Stepwise mutation of a minibinder against a MarR-type protein

The target was an HTH marR-type domain-containing protein, possibly a single domain of it: MRFFRPHLAEHGLTEQQWRVIRLLHQHGELESGQLAPLACILPPSLCGVLARLEEAGLVCRRRDARDQRRSLVSLAAAGLACFESMRGQMEENYRLLEQRLGEDKVVLLHTLLHELKGLRP

The starting design was a 70-residue minibinder: GPDRKIVRNFERSLRYHSPGEAMKEFRAALRRAGSSPAERLLRLLEEIQRELGLSPEELAEVVFLVDQRQ

The predicted pose of the binder on its target:
Amino acid sequence: MRFFRPHLAEHGLTEQQWRVIRLLHQHGELESGQLAPLACILPPSLCGVLARLEEAGLVCRRRDARDQRRSLVSLAAAGLACFESMRGQMEENYRLLEQRLGEDKVVLLHTLLHELKGLRP
Amino acid sequence: GPDRKIVRNFERSLRYHSPGEAMKEFRAALRRAGSSPAERLLRLLEEIQRELGLSPEELAEVVFLVDQRQ
């Protein structure tokens, strides 16, 4: 069974890099000052994370025209493709889990987790 | 429900601790809660772990995978 966390390594990503990619997908373009607290990454660490993601072509950075000290970050096309591949891998892993356990146990697990979280059907 | 922090704490623990430690704390929290969903989940996790031969780290990945499916 191929689990999500080993697939991060297959894509050359750390968990911190994944969190940044996911947040940029979810929120779109963000200032780096907004991204640090959302990702739960200390600002010095985020600087290195963004540099590596930019070097890999997964994010784009631009300066705000109105304040050149503001750095804006967005997913590059390759970053979006990476996100979509990881999502596809999660869906495949879910199918494999259903195949091995049976759909009833997977549905039950999902249902019990939702009940504990207080989520409505 | 009154148990809603258990899953949130598990998700938080995965960010800051090893997956094995996160699973250990998750099981302990389920035992302490004692509610019907918590007891059923604990038994189901044990069954899944036995059936698939999973380490605690791998079981944490299964819970994470299913919890993220929305």

In the starting model, binder helices 1, 3 and 4 lay against a mostly helical site. It comprised the target's N-terminal Phe3, Phe4 and Arg5 and a leucine-rich stretch from Met90 to Lys117, where Lys105 and Lys117 added positive charge. Every structure and every effect on binding described here came from computation, not from experiment. Each step mutated the binder and was compared with the best design so far, and only improvements were carried forward.

Step 1. Pro37Leu replaced a helix 3 proline that only grazed target Leu112, Glu115 and Leu116. Predicted binding was essentially unchanged. The leucine packed against all three residues, but the closer fit brought no evident advantage in this design.

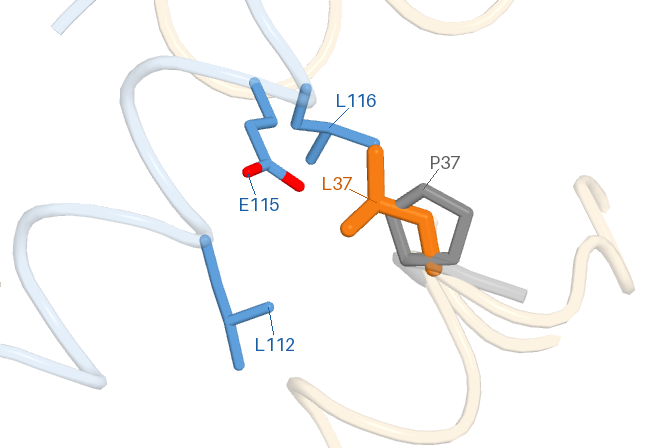
Pro37Leu is shown beside target Leu112, Glu115 and Leu116, with the old side chain gray, the new one orange and target residues blue. The close-ups each come from a single predicted structure, whose polar contacts are dashed; only those that persist from model to model count as bonds in the text.

Step 2. Asp3Glu lengthened an acidic helix 1 side chain that rested on target Leu116. The variant performed about as well as the starting design in silico. Glutamate kept the same contact and charge, so the extra methylene probably mattered little.

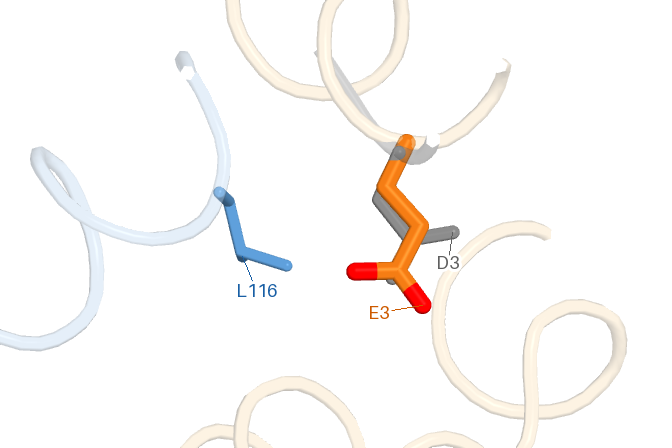
Asp3Glu is shown with target Leu116.

Step 3. Asp3Glu was combined with Glu39Lys and Arg40Ala in helix 3. Asp3 had touched target Leu116 and Arg40 target Leu112, while Glu39 had no steady partner. The model left binding about level. Glu3 and Ala40 retained those contacts and Lys39 found none, suggesting that the long side chain at position 40 was dispensable.

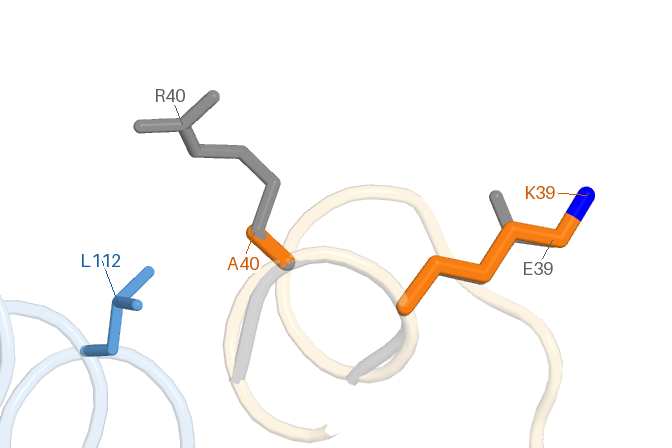
Arg40Ala and Glu39Lys are shown with target Leu112.

Step 4. Glu47Trp, Glu61Gln and Arg69Glu were made together. Glu47 had formed a salt bridge with target Lys105, Glu61 had packed against target Phe3 and paired with Arg5, and Arg69 had contacted target Tyr94 and His110. No appreciable change in binding was predicted. Trp47 lay on target Leu101 and Lys105, Gln61 on Phe4, and Glu69 on Tyr94. The salt bridges to Lys105 and Arg5 disappeared, so either they were not essential here or new packing offset their loss.

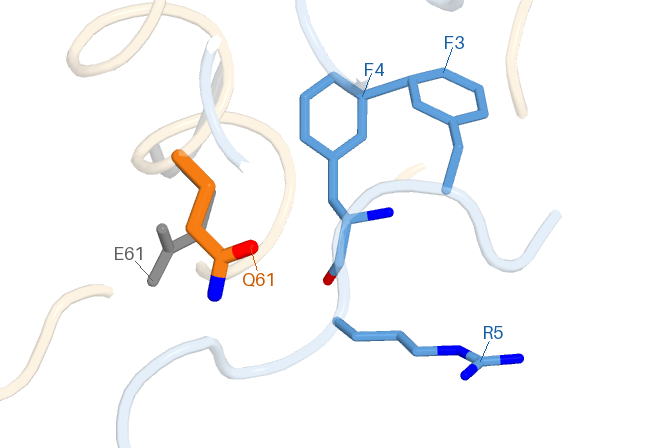
Glu61Gln is shown with target Phe3, Phe4 and Arg5.

Step 5. Gly1Ser and Glu11Tyr altered two residues without steady target contacts, and Arg40Ala shortened the side chain on target Leu112. This variant outperformed the starting design by a wide margin in silico and became the best design so far. Ser1 hydrogen-bonded to the backbone of target Leu116, Tyr11 packed against target Arg19, and Ala40 stayed on Leu112. Binder Val7 and Arg8 also reached target Cys40. An aromatic ring suits the flat, charged end of an arginine, and helix 1 may have become better anchored, but this step could not apportion credit among the mutations.

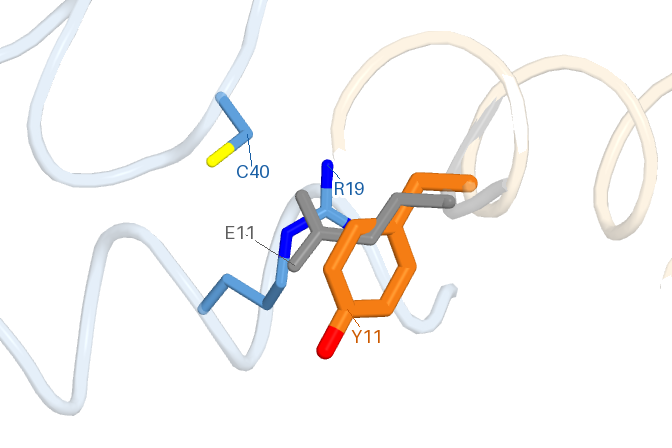
Glu11Tyr is shown with target Arg19 and Cys40.

Step 6. Phe26Gln put a polar amide in place of a helix 2 ring that packed against target Leu116. It was predicted to weaken binding. Gln26 had no steady target contact, and binder Leu30 also lost touch with Leu116. The ring probably helped complete a nonpolar pocket around that leucine.

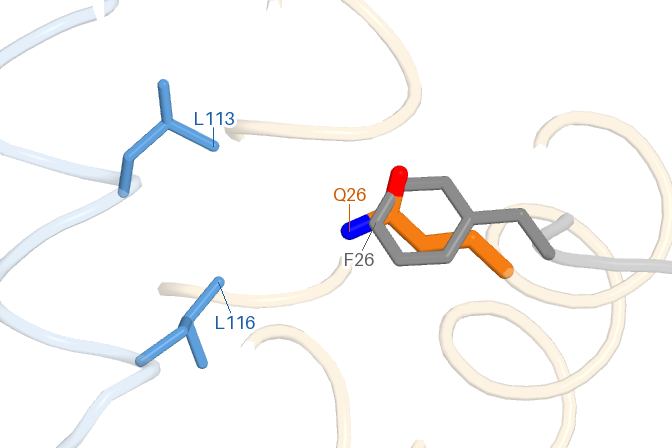
Phe26Gln is shown with target Leu113 and Leu116.

Step 7. Val7Ala trimmed a helix 1 residue that contacted target Cys40, Leu116 and Lys117. The variant was far less likely to bind, by the model. Ala7 reached only Leu116, the binder shifted on the target, and binder Arg4 lost its hydrogen bonds to the backbone of Leu116 and Lys117. Valine's branched side chain apparently helped seat helix 1.

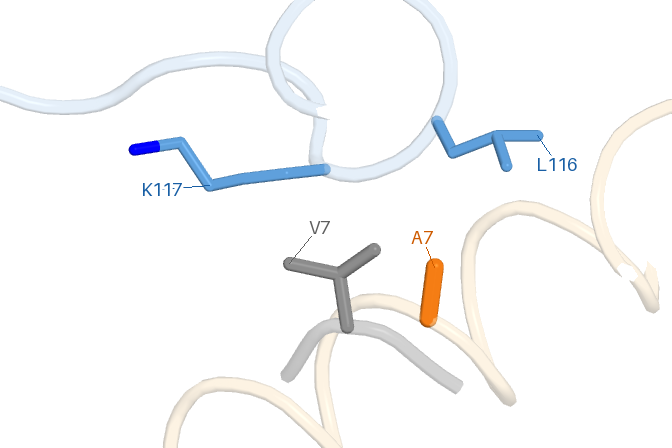
Val7Ala is shown with target Leu116 and Lys117.

Step 8. Val7Glu introduced a charge at the same position, among target Cys40, Leu116 and Lys117. The mutation was predicted to diminish binding sharply. Glu7 touched Cys40 and formed a salt bridge with Lys117, but no longer packed against Leu116. Together with the alanine result, this suggested a need for nonpolar bulk that an ion pair could not meet.

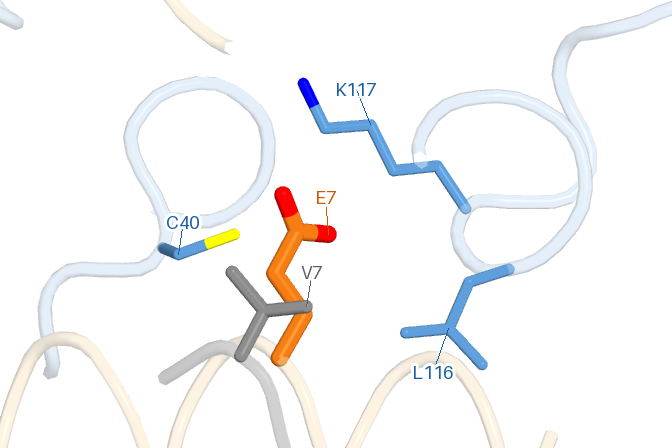
Val7Glu is shown with target Cys40, Leu116 and Lys117.

Step 9. Leu41Lys replaced a helix 3 leucine that lay against target Leu112. The design was predicted to bind much worse. Lys41 touched more of the target, reaching Leu112, Leu113 and Leu116, but none of these could neutralize its charge. The cost of removing water from an amino group among leucines probably outweighed the added contact.

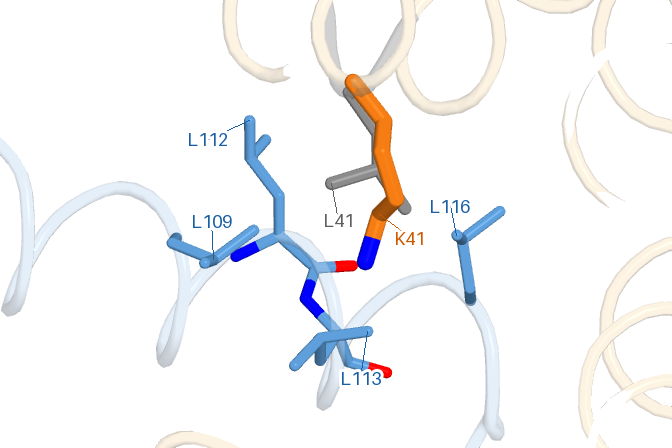
Leu41Lys is shown with target Leu109, Leu112, Leu113 and Leu116.

Step 10. Pro37Leu was tried again, now on the design from step 5, where the proline lightly brushed target Leu112 and Glu115. The mutation was predicted to strengthen binding, and the variant became the best design so far. Leu37 packed against target Leu112, Glu115 and Leu116, while binder Phe26 gained contact with target Leu113 and binder Ile48 with Leu109. Leucine plausibly extended the nonpolar interface. However, it had the same partners in step 1, so its own contacts did not explain why it helped only in this background.

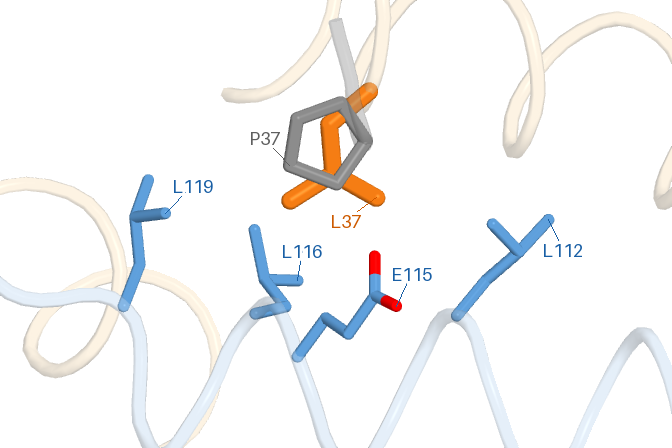
Pro37Leu is shown with target Leu112, Glu115, Leu116 and Leu119.

Step 11. Glu61Arg reversed the charge of the helix 4 residue that packed against target Phe3 and formed a salt bridge with Arg5. The variant underperformed badly in silico. Arg61 contacted target Phe4 instead, and binder Glu58 and Leu14 lost their respective contacts with Phe3 and Arg5. A long cation next to Arg5 probably disturbed this corner through both repulsion and size.

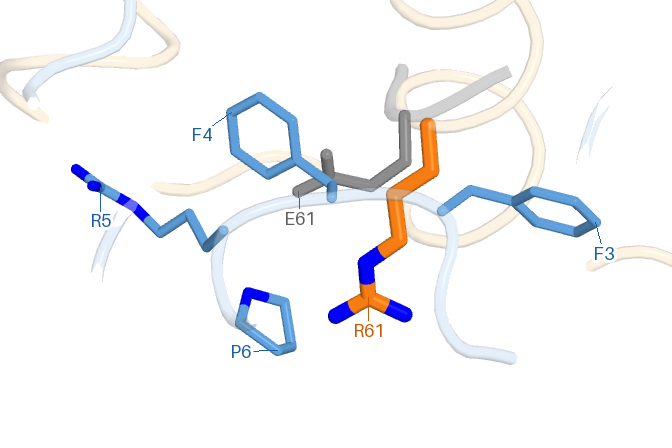
Glu61Arg is shown with target Phe3, Phe4, Arg5 and Pro6.

Step 12. Glu61Phe exchanged the same partner of target Phe3 and Arg5 for an aromatic residue. The model indicated much weaker binding. Phe61 packed against target Phe4, with no salt bridge, and binder Leu14 again left Arg5. Since glutamine had been tolerated in step 4, albeit with other mutations in an earlier design, the lost salt bridge might not have been the whole cause. The position seemed to suit a medium-sized polar side chain without positive charge.

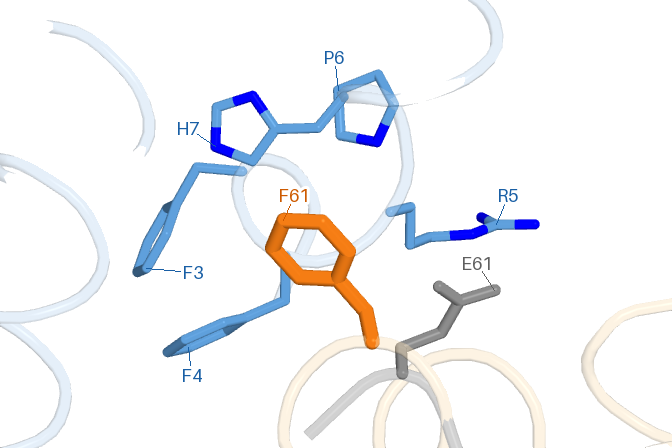
Glu61Phe is shown with target Phe3, Phe4, Arg5, Pro6 and His7.

Step 13. Pro19Thr, Ala40Arg and Gln70Tyr changed residues that had, respectively, skimmed target Arg5, skimmed Leu112 and packed against Gln26. Predicted binding stayed about the same. Thr19 hydrogen-bonded to target Arg5 and Arg40 packed against Leu112, while Tyr70 lay along target Arg22, His25 and Gln26 and hydrogen-bonded to His25. Losses elsewhere, including the contact between binder Phe64 and target Arg19, may have cancelled these additions.

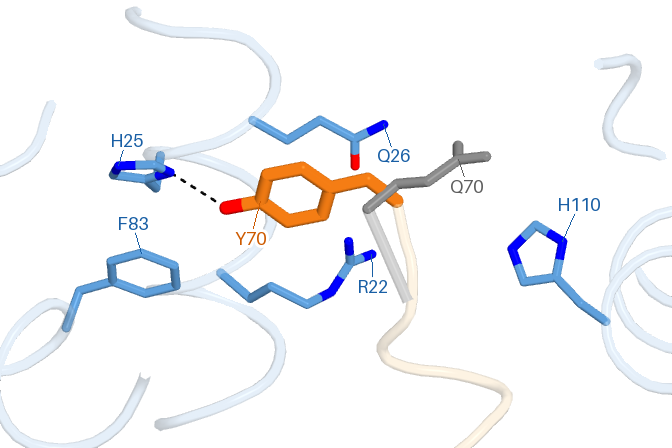
Gln70Tyr is shown with target Arg22, His25, Gln26, Phe83 and His110.

Step 14. Phe64Leu substituted an aliphatic side chain for a helix 4 ring set among target Arg5, Leu8, Glu15 and Arg19. A large drop in binding was predicted. Leu64 touched only target Phe4 and Arg5, and several helix 1 contacts were lost, including that of binder Val7 with target Cys40. Nonpolar character alone seemed insufficient, and the ring's reach and flat face were probably needed to span this pocket.

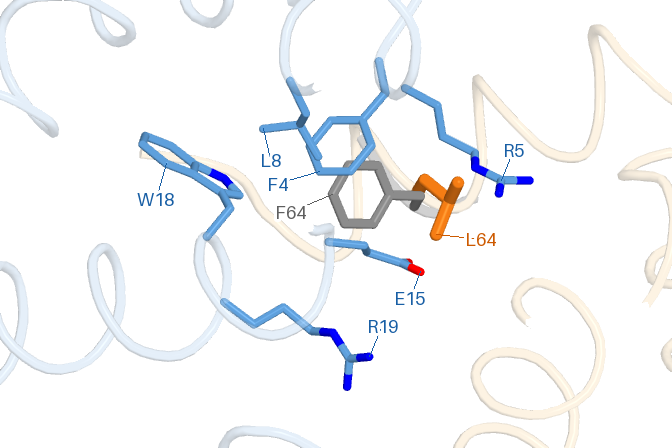
Phe64Leu is shown with target Phe4, Arg5, Leu8, Glu15, Trp18 and Arg19.

Step 15. Tyr11Trp, Glu51Ile and Phe64Val were introduced together. Tyr11 had rested on target Arg19, Glu51 had paired with Lys105, and Phe64 had contacted Arg5, Leu8, Glu15 and Arg19. By the model, the variant was much less likely to bind. Trp11 packed against target Glu15 and Arg19, Ile51 touched Leu101 and Lys105 without a salt bridge, and Val64 reached only Phe4. Shrinking residue 64 was a plausible cause given step 14, although the other mutations could have contributed.

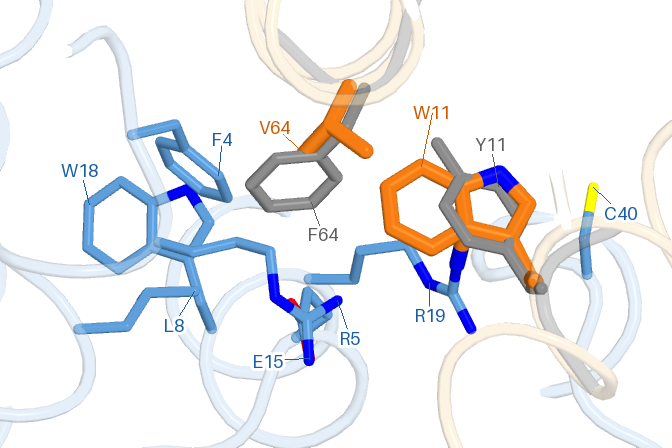
Phe64Val and Tyr11Trp are shown with target Phe4, Arg5, Leu8, Glu15, Trp18, Arg19 and Cys40.

Step 16. Leu14Tyr, Arg15Lys and Phe64Trp altered, in turn, a residue on target Arg5, a hydrogen-bond partner of target Gln16 lying near the like-charged Arg52, and the ring between Arg5 and Arg19. The combination underperformed in silico. Tyr14 added contact with target Glu15, and Lys15 kept the bond to Gln16. Trp64 packed against target Phe4, Leu8, Glu15 and Trp18 and hydrogen-bonded to Glu15, but left both arginines. The decline was milder than with smaller residues at 64, consistent with a preference for a ring, though no mutation was isolated.

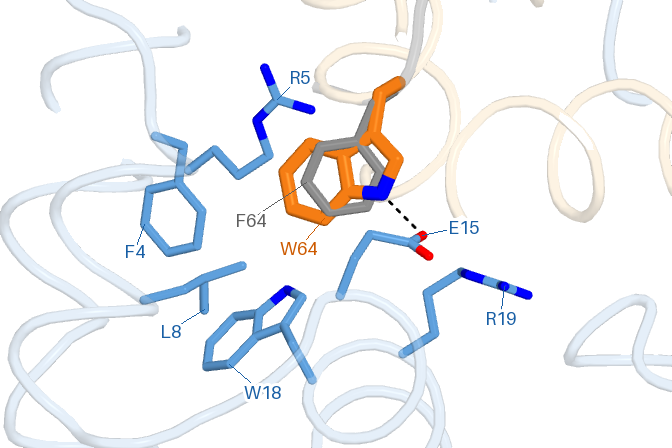
Phe64Trp is shown with target Phe4, Arg5, Leu8, Glu15, Trp18 and Arg19.

Step 17. Tyr11Ala removed the helix 1 ring that packed against target Arg19. Binding was predicted to be far weaker. Ala11 scarcely reached target Glu15, and binder Val7 and Arg8 lost their respective contacts with target Cys40 and Leu42. This single mutation showed that the model depended on Tyr11, and suggested that the tyrosine had supplied much of the gain in step 5.

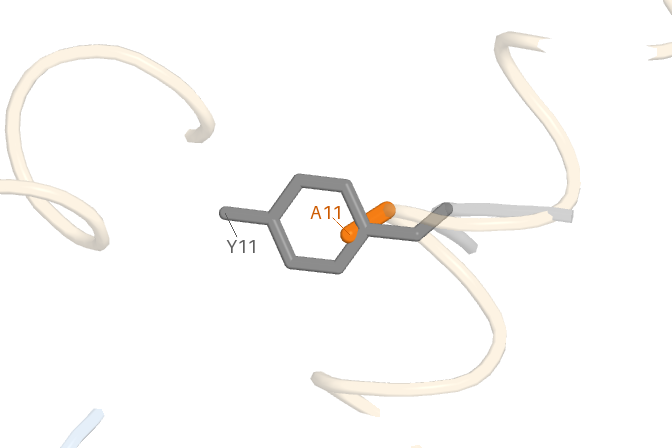
Tyr11Ala is shown, with no target residue close enough to be drawn.

Step 18. Arg8Val, Glu61Arg and Arg69Asn were combined. Arg8 had packed against target Cys40 and Leu42, and Glu61 against Phe3 and Arg5. Arg69 had contacted target Tyr94 and His110 and formed a salt bridge with Glu98. The variant was predicted to bind far worse. Val8 kept both contacts, Arg61 moved to Phe4, and Asn69 retained only Tyr94. Glu61Arg alone had caused a large predicted loss in step 11, so the effects of the other mutations remained unresolved.

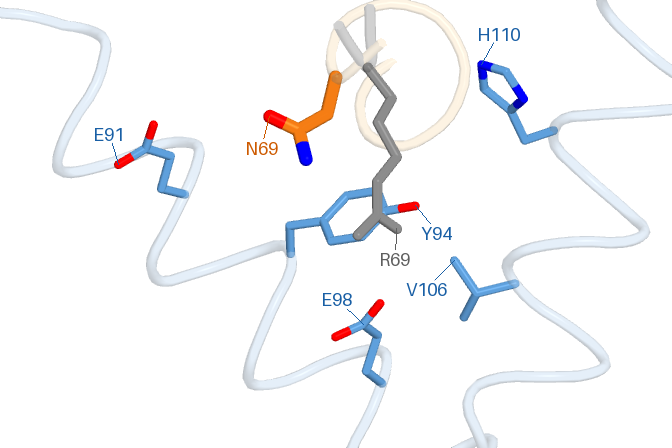
Arg69Asn is shown with target Glu91, Tyr94, Glu98, Val106 and His110.

The best design overall came from step 10 and carried Gly1Ser, Glu11Tyr, Pro37Leu and Arg40Ala. It far outperformed the starting design in silico, and its interface was predicted with confidence.

The final sequence was: SPDRKIVRNFYRSLRYHSPGEAMKEFRAALRRAGSSLAEALLRLLEEIQRELGLSPEELAEVVFLVDQRQ

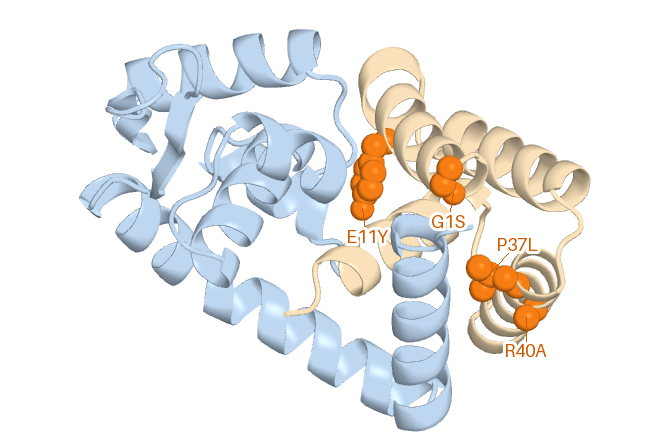
The final complex is shown with the target pale blue, the binder pale orange and the side chains that differ from the start as orange spheres.

The predictions favored nonpolar cover over the target's C-terminal leucines, especially Leu112, Leu113 and Leu116. Binder Val7, Phe26 and Leu41 supplied it, and Leu37 added to it once the step 5 mutations were present. They also favored aromatic rings near target Arg19, with Tyr11 against that residue and Phe64 spanning Arg5, Leu8, Glu15 and Arg19. Beside target Arg5, binder position 61 was best served by glutamate, with glutamine possibly tolerated. Binder positions 3 and 40 appeared permissive.

The changes to avoid, according to the model, were charges at binder positions 7 and 41, a polar amide at 26, smaller side chains at 7, 11 and 64, and arginine or phenylalanine at 61. Added contacts, hydrogen bonds and salt bridges did not reliably improve predicted binding, and none made up for disturbing the leucine patch or the aromatic anchors.